Target: cytochrome c oxidase subunit VIb from Agaricomycetes.

Target sequence: MGWFSSSKPQQPDAASRSDRQKCWDSRDAYFKCLDAAGILTPGEETGARCKAENEVYEQNCAKSWIDYFNKRRVLAEQQKSVLIQADNQRHSARK

Starting antibody Fv, numbered sequentially along each chain: VH: QITLKESGPTLVKPTQTLTLTCTVSGFSLTSNEVNWIRQPPGKALEWLGVIEGSGSTDYNAAFMSRLTITKDNSKNQVVLTMNNMDPVDTATYYCARTLPKPMSEAFDYWGQGTLVTVSS VL: DIQMTQSPSSLSASVGDRVTITCKASQDIDIFLAWYQQKPGKAPKLLIYDGIIRYTGVPDRFSGSGYGTDFTFTISSLQPEDIATYFCQQYYGLTLTFGQGTKLEIK

This is the structural model for those sequences.
Amino acid sequence: MGWFSSSKPQQPDAASRSDRQKCWDSRDAYFKCLDAAGILTPGEETGARCKAENEVYEQNCAKSWIDYFNKRRVLAEQQKSVLIQADNQRHSARK
Amino acid sequence: QITLKESGPTLVKPTQTLTLTCTVSGFSLTSNEVNWIRQPPGKALEWLGVIEGSGSTDYNAAFMSRLTITKDNSKNQVVLTMNNMDPVDTATYYCARTLPKPMSEAFDYWGQGTLVTVSS
Amino acid sequence: DIQMTQSPSSLSASVGDRVTITCKASQDIDIFLAWYQQKPGKAPKLLIYDGIIRYTGVPDRFSGSGYGTDFTFTISSLQPEDIATYFCQQYYGLTLTFGQGTKLEIK
Repeated sequence: MGWFSSSKPQQPDAASRSDRQKCWDSRDAYFKCLDAAGILTPGEETGARCKAENEVYEQNCAKSWIDYFNKRRVLAEQQKSVLIQADNQRHSARK
Repeated sequence: QITLKESGPTLVKPTQTLTLTCTVSGFSLTSNEVNWIRQPPGKALEWLGVIEGSGSTDYNAAFMSRLTITKDNSKNQVVLTMNNMDPVDTATYYCARTLPKPMSEAFDYWGQGTLVTVSS
Repeated sequence: DIQMTQSPSSLSASVGDRVTITCKASQDIDIFLAWYQQKPGKAPKLLIYDGIIRYTGVPDRFSGSGYGTDFTFTISSLQPEDIATYFCQQYYGLTLTFGQGTKLEIK
């Protein structure tokens, strides 16, 4: 008769290049899903949108890596979005 | 302090096999990755391959048919073997450690390099 | 393999100048880029990794920016000891590749 602890590691240690590549590939799949859905910030998706991709991402990456990559995505997209919005507003104001 | 040093022959004849040894200090080969990189005179650096803490290896596809990287963890030595040398393989050969950050494959420590000349 | 193309191939600048060097990747490499300094006859030194993060002990006049395919390396105020070749390296692909380098000289 066996029993299981409820404690579990959420993600593998990515010490090898292969493990790092699995983490990066699953992140890319999740971020592509967010891009297709027009979602900037990871975690703001609704319903089951991108849930499968996020689960694989969380399985393959350490939590500190997920936090880091998610912050880097938001920073990069916010800088692009702010510059595009400022330029569009300037063009509209010319009218 | 963390050091890497390349040693081996400086002159090799065409078709012969090159063997270079990288001796490391200040870190463990069981928990760090060591790479071989070369630089032909006046040209860009070329990554040759890596050996991981586990002993697993990855090679640049352009060289993998004639390239082997091995190590001895207890001797702190990483060995590059490259078969069928040609004059175009003349370069400075470096060993370098992968930055021990889980998200990076940059190289934080390099050996001084050793020039290998391939000529008749 | 992912090709890294640097611009310019060489440049000359005066002490105190702001210097900018670019790398362009042949495909999206996200943040996975490092910058190195190499002086003649010496091994490279790591300056920047993950596109923007300064390696330990690197002076704050050195910085990196960019994401995806277009990356920029900047020296905010050029010093005499900064004469070197600078190059990028990507680590998104399984085969690691380097830019051809930018030779920086002082006028």

The structures and binding effects described here, however plausible, were computed rather than measured.

## Mutant 1: VL L94K

VL L94K, in CDR-L3, gave a better predicted binder than the starting design. Leucine and lysine made the same backbone hydrogen bond to target R17, so the contacts did not explain the gain. The substitution was carried forward.

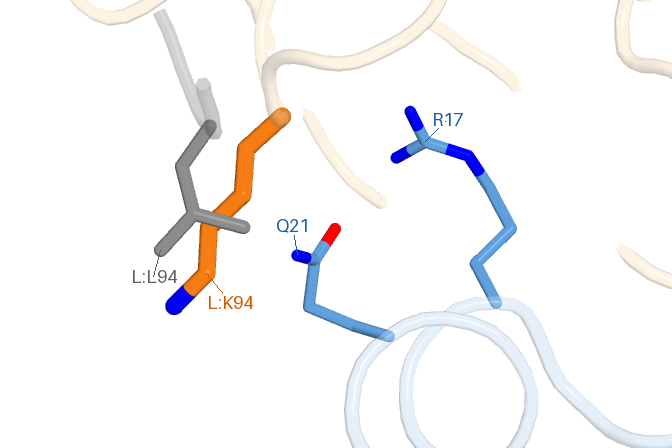
VL L94K beside target R17 and Q21, with the old side chain in gray, the new one in orange and target residues in blue. Only one of the repeated predictions is pictured each time, with dashes for its possible hydrogen bonds; a bond that most other predictions lack is treated as absent in the text.

## Mutant 2: VL I31P

With VL I31P, the modelled interaction became much weaker. The CDR-L1 isoleucine had rested against target Y68, F69 and R72, whereas proline reached only R72. VH E105 also lost contact with target W24. Proline probably covered this helical surface poorly, and its constrained backbone may have disturbed the loop. Isoleucine stayed.

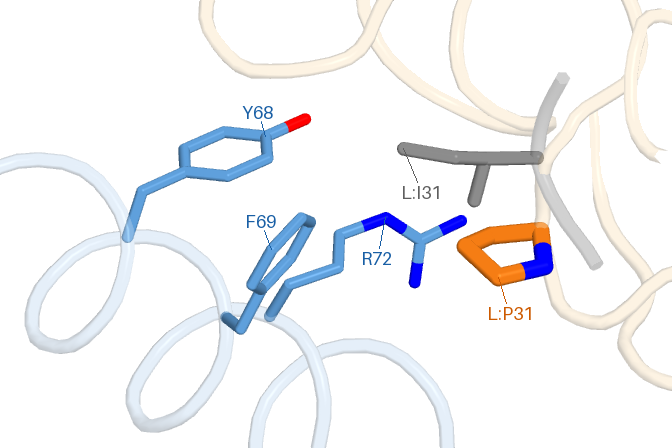
VL I31P with target Y68, F69 and R72.

## Mutant 3: VH M103L

VH M103L left predicted binding essentially unchanged. Leucine lay against target W65, Y68 and F69 just as methionine had, suggesting that either hydrophobic side chain suited this meeting of CDR-H3 with an aromatic patch. It was not adopted.

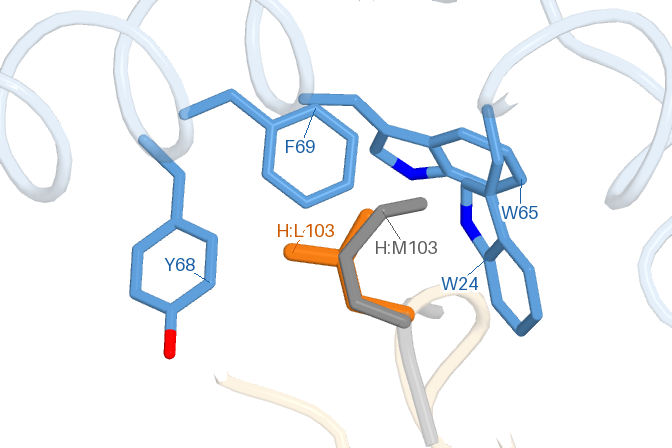
VH M103L among target W24, W65, Y68 and F69.

## Mutant 4: VH M103P + VL D30S + VL I31F

VH M103P + VL D30S + VL I31F was predicted to bind better than the best design so far. VH P103 kept target Y68 and F69 and exchanged W65 for W24. VL S30 replaced a salt bridge to target R27 with a hydrogen bond, and VL F31 retained isoleucine's partners, Y68, F69 and R72.

Elsewhere, VL Y67 gained target R72, VL F32 lost R27, and VH E105 stopped packing against R17 and W24. The new rings may have fitted the aromatic patch more snugly, but no substitution could be credited alone. All three were carried forward.

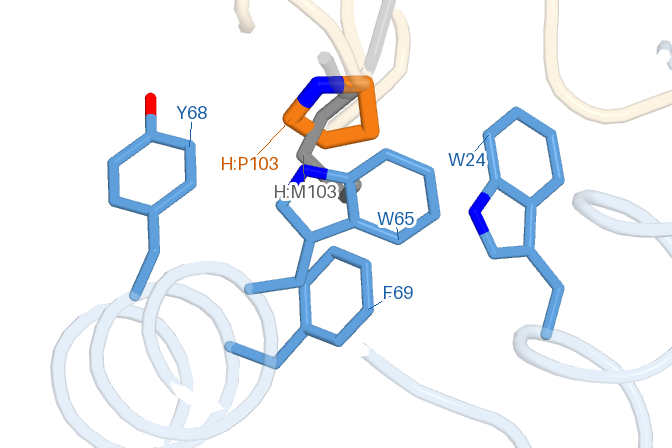
VH M103P with target W24, W65, Y68 and F69.

## Mutant 5: VH E52Q + VL F31H + VL D50Q

VH E52Q + VL F31H + VL D50Q produced a far poorer predicted binder and was dropped. Previously, VH E52 had engaged target S16 and R17, while VL F31 and D50 both met Y68 and R72. The mutant could not be placed reliably on the target, leaving its contacts unknown. Removing negative charges near arginines was a possible cause, though inseparable from the histidine's effect.

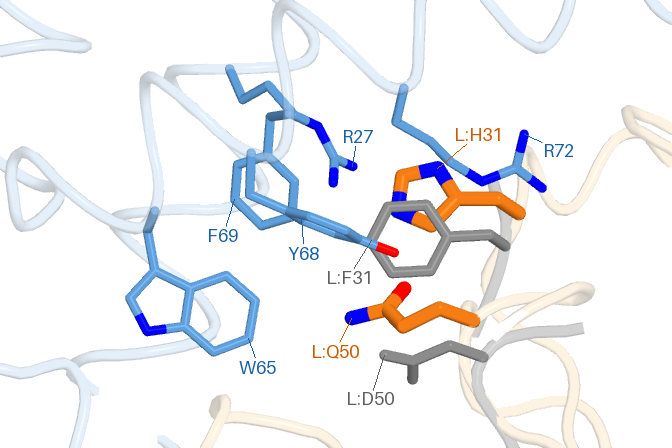
VL F31H + VL D50Q near target Y68, F69 and R72.

## Mutant 6: VH S31L + VL F31M + VL G93W

The modelled interaction held steady with VH S31L + VL F31M + VL G93W. VH position 31 still had no lasting contact, and VL M31 preserved the packing against target Y68, F69 and R72. VL W93 lay against target Q21, where glycine had only grazed R17. VH P103 gained target W65, while VH E105 lost its salt bridge to R17. Gains and losses may have cancelled, and the set was not kept.

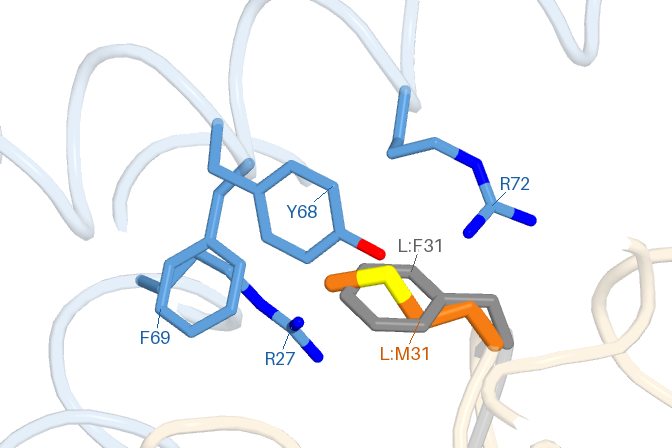
VL F31M with target R27, Y68, F69 and R72.

## Mutant 7: VH P102S

VH P102S was predicted to bind about as well as the best design so far. The CDR-H3 proline had contacted target P12 and W65, whereas serine merely brushed W65. VH P103 shifted from target W24 to W65 and VH E105 picked up W24, so neighbours may have compensated. Proline was retained.

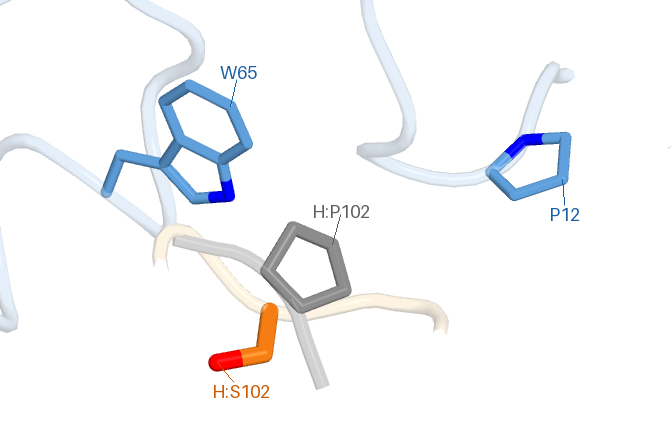
VH P102S beside target P12 and W65.

## Mutant 8: VH P103L + VL F32I + VL I53L

Predicted binding was much worse for VH P103L + VL F32I + VL I53L, which was discarded. VH L103 kept target F69 and gained W65 but lost W24 and Y68. VL I32 held target W24 without reaching F69, and VL position 53 remained at the fringe of Y68. Losing the flat ring at VL 32 may have loosened the aromatic packing, although that substitution was not isolated.

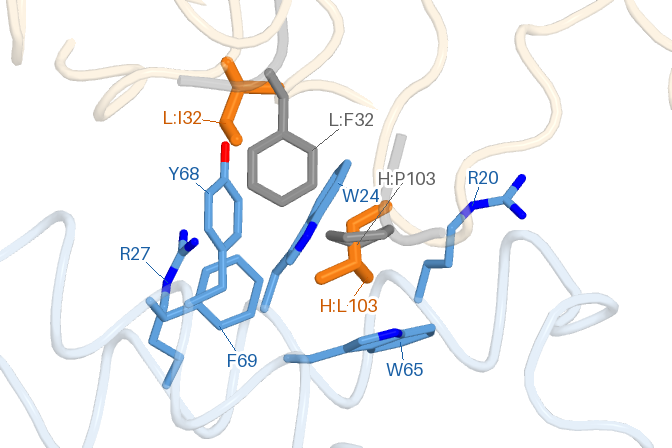
VH P103L + VL F32I with target W24, W65, Y68 and F69.

## Mutant 9: VH S31N

VH S31N made no appreciable difference to predicted binding. Neither side chain at this CDR-H1 position touched the target consistently, which probably explained the indifference. Serine stayed.

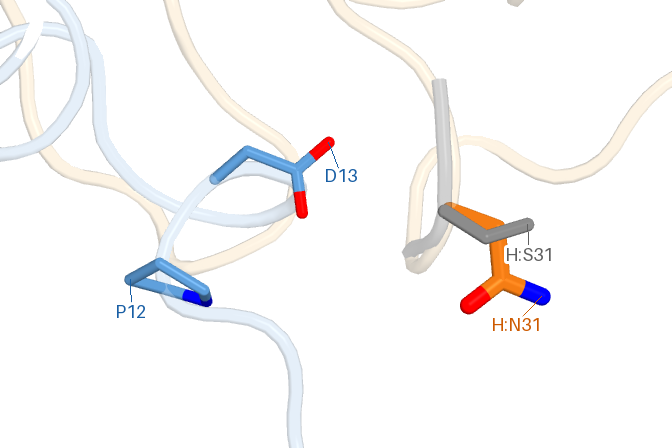
VH S31N with target P12 and D13.

## Mutant 10: VH P102R

VH P102R was a comparable predicted binder and was not adopted. Arginine kept target W65 and exchanged P12 for R20, bringing like charges together. Any repulsion may have been offset by packing, including a new contact between VH P103 and target W65.

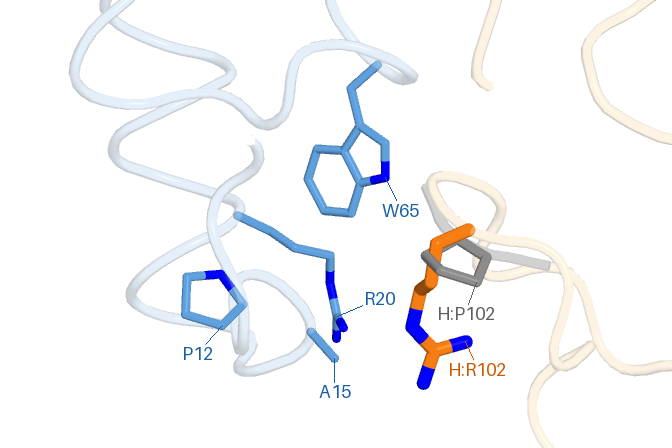
VH P102R near target P12, A15, R20 and W65.

## Mutant 11: VL F31I + VL F32W + VL I53V

VL F31I + VL F32W + VL I53V weakened the modelled interaction greatly and was set aside. The phenylalanines had together covered target W24, Y68, F69 and R72, while VL I53 only skimmed Y68. No trustworthy bound structure emerged for comparison. Since earlier designs had accommodated VL I31, crowding by the tryptophan was a reasonable but unproven explanation.

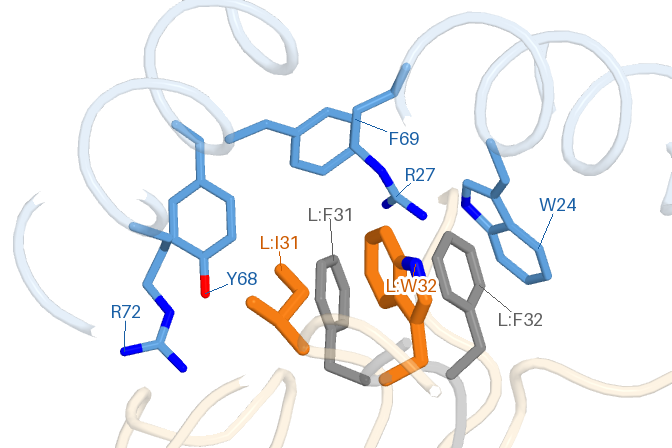
VL F31I + VL F32W with target W24, R27, Y68, F69 and R72.

## Mutant 12: VH P100K + VH P103L + VL F31I

VH P100K + VH P103L + VL F31I was predicted to bind worse and was not kept. VH position 100 had no stable contact before or after. VH L103 touched only target W65, giving up W24, Y68 and F69. VL I31 retained phenylalanine's partners, but packing was lost between VL Y67 and target R72, and between VH D58 and target R17. These losses may have outweighed new packing by VH E105 against target R17 and W24.

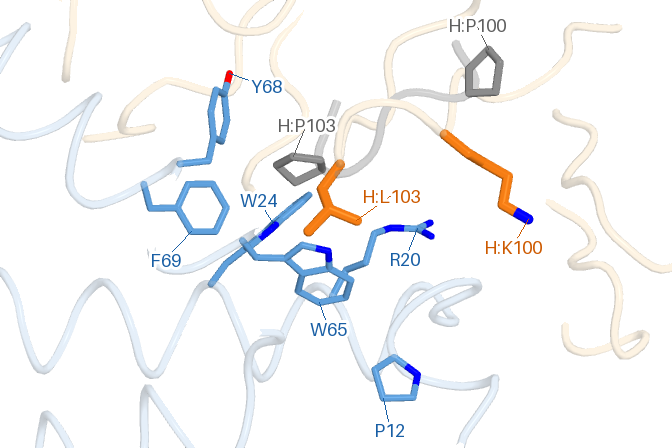
VH P100K + VH P103L with target W24, W65, Y68 and F69.

## Mutant 13: VH P100K + VH P102F + VH P103L

With VH P100K + VH P102F + VH P103L, predicted binding stayed level. VH K100 approached the like-charged target R20, and VH F102 contacted Y68 in place of P12 and W65. VH L103 left target Y68 and spread across D13, R20, W24, W65 and F69. The contrast with mutant 12 suggested that adding VH F102, retaining VL F31, or both had helped. The best design so far was unchanged.

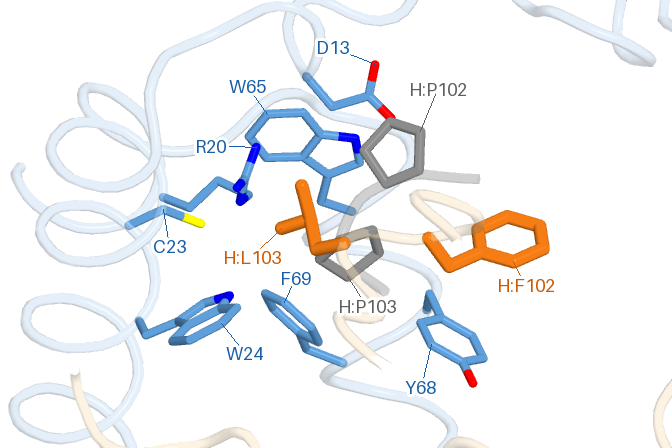
VH P102F + VH P103L among target D13, R20, W24, W65, Y68 and F69.

## Mutant 14: VL F31Q

VL F31Q bound about equally well in the prediction. Glutamine kept target F69 and R72 but lost Y68. VH P103 gained target W65, and VH E105 lost its salt bridge to R17. An aromatic ring thus seemed dispensable at VL 31, and losing Y68 alone was unlikely to explain proline's earlier effect. Phenylalanine stayed.

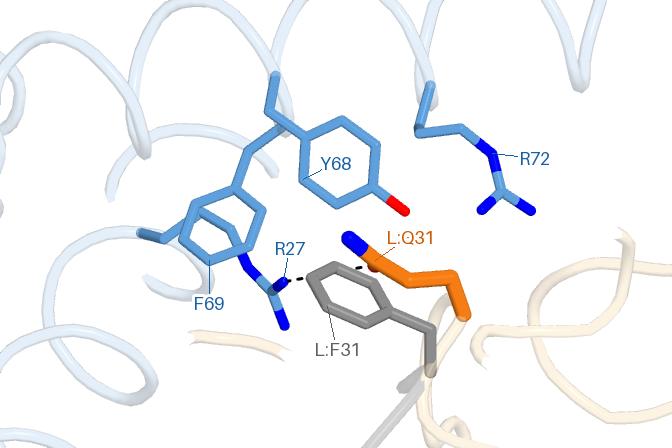
VL F31Q beside target R27, Y68, F69 and R72.

## Mutant 15: VL D50I

VL D50I was a far poorer predicted binder. The CDR-L2 aspartate had made a hydrogen bond to target Y68 and a backbone hydrogen bond to R72, whereas isoleucine only leaned on Y68. VH P103 also lost target W24 and Y68, and VL Y67 lost R72. A branched hydrocarbon side chain cannot accept hydrogen bonds, and this one probably unsettled the surrounding interface too. Aspartate was retained.

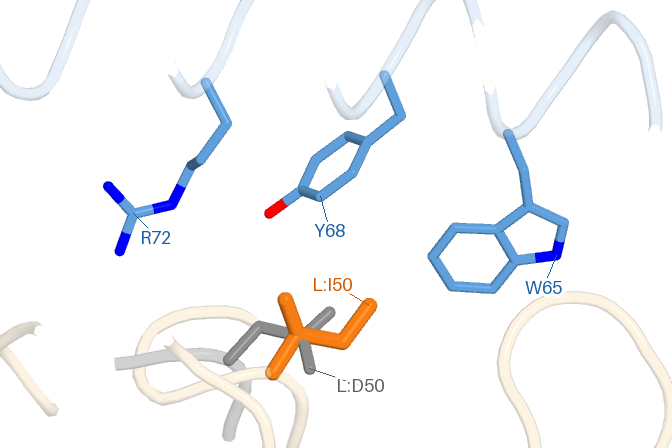
VL D50I with target W65, Y68 and R72.

## Mutant 16: VH E105D

The modelled interaction was about as strong after VH E105D. The shorter CDR-H3 acid kept the salt bridge to target R20 but lost the one to R17, while VH P103 gained W65. The R17 bridge seemed expendable, perhaps because VH D58 also paired with that arginine. The substitution was not adopted.

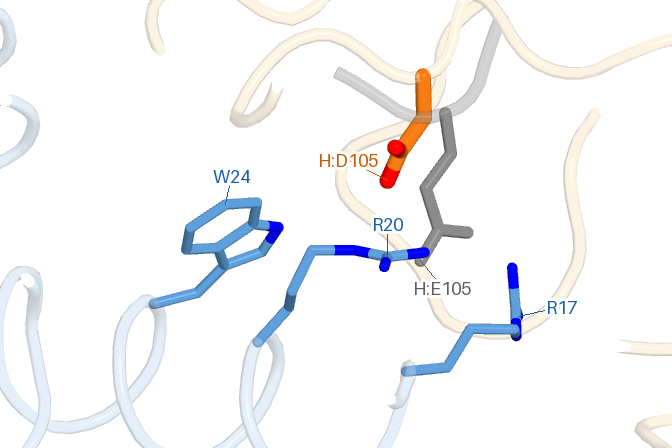
VH E105D near target R17, R20 and W24.

## Mutant 17: VL F32H

VL F32H strengthened the modelled interaction and was kept. Phenylalanine had contacted target W24 and F69. Histidine kept W24, gave up F69 and formed a hydrogen bond to target R27, while VL S30 lost its own bond to that residue. A compact polar ring probably suited this site because it could both pack against tryptophan and accept a hydrogen bond from arginine.

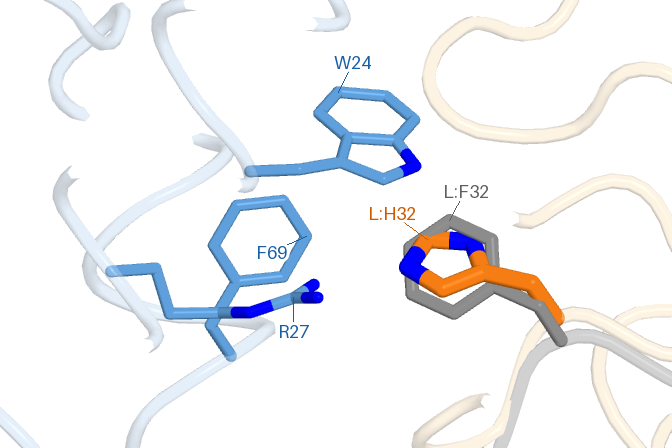
VL F32H with target W24, R27 and F69.

## Final design

The overall best combined VH M103P + VL D30S + VL I31F + VL F32H + VL L94K and was predicted to bind far better than the starting design, with a confidently modelled interface.

Final sequence: VH: QITLKESGPTLVKPTQTLTLTCTVSGFSLTSNEVNWIRQPPGKALEWLGVIEGSGSTDYNAAFMSRLTITKDNSKNQVVLTMNNMDPVDTATYYCARTLPKPPSEAFDYWGQGTLVTVSS VL: DIQMTQSPSSLSASVGDRVTITCKASQDISFHLAWYQQKPGKAPKLLIYDGIIRYTGVPDRFSGSGYGTDFTFTISSLQPEDIATYFCQQYYGKTLTFGQGTKLEIK

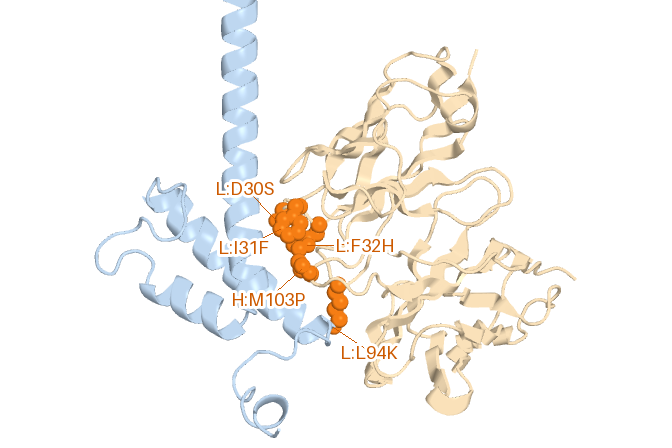
The whole final complex, with the target in pale blue, the binder in pale orange and side chains that differ from the start as orange spheres.

## What the predictions favored

The favored design met target R17 and R20 with acids: VH E52 and D58 at R17, supported by packing from VH W47 and V50, and VH E33 and E105 at R20. VL Y92 hydrogen-bonded to target D28. Of these positions, only VH 105 was varied alone, and either acid served.

Around target W24, R27, Y68, F69 and R72, the predictions favored a hydrogen-bonding aspartate at VL 50 and histidine at VL 32. VL 31 appeared to need a side chain reaching target F69 and R72, whether phenylalanine or glutamine. VH 103 suited a nonpolar residue, with proline favored in combination with VL S30 and F31. Lysine was preferred to leucine at VL 94 for no evident reason, while VH 31 and 102 tolerated change without benefit.

The predictions argued most clearly against proline at VL 31 and isoleucine at VL 50. Less certainly, because the evidence came from combined substitutions, they disfavored isoleucine or tryptophan at VL 32 and neutralizing VH E52 and VL D50 together.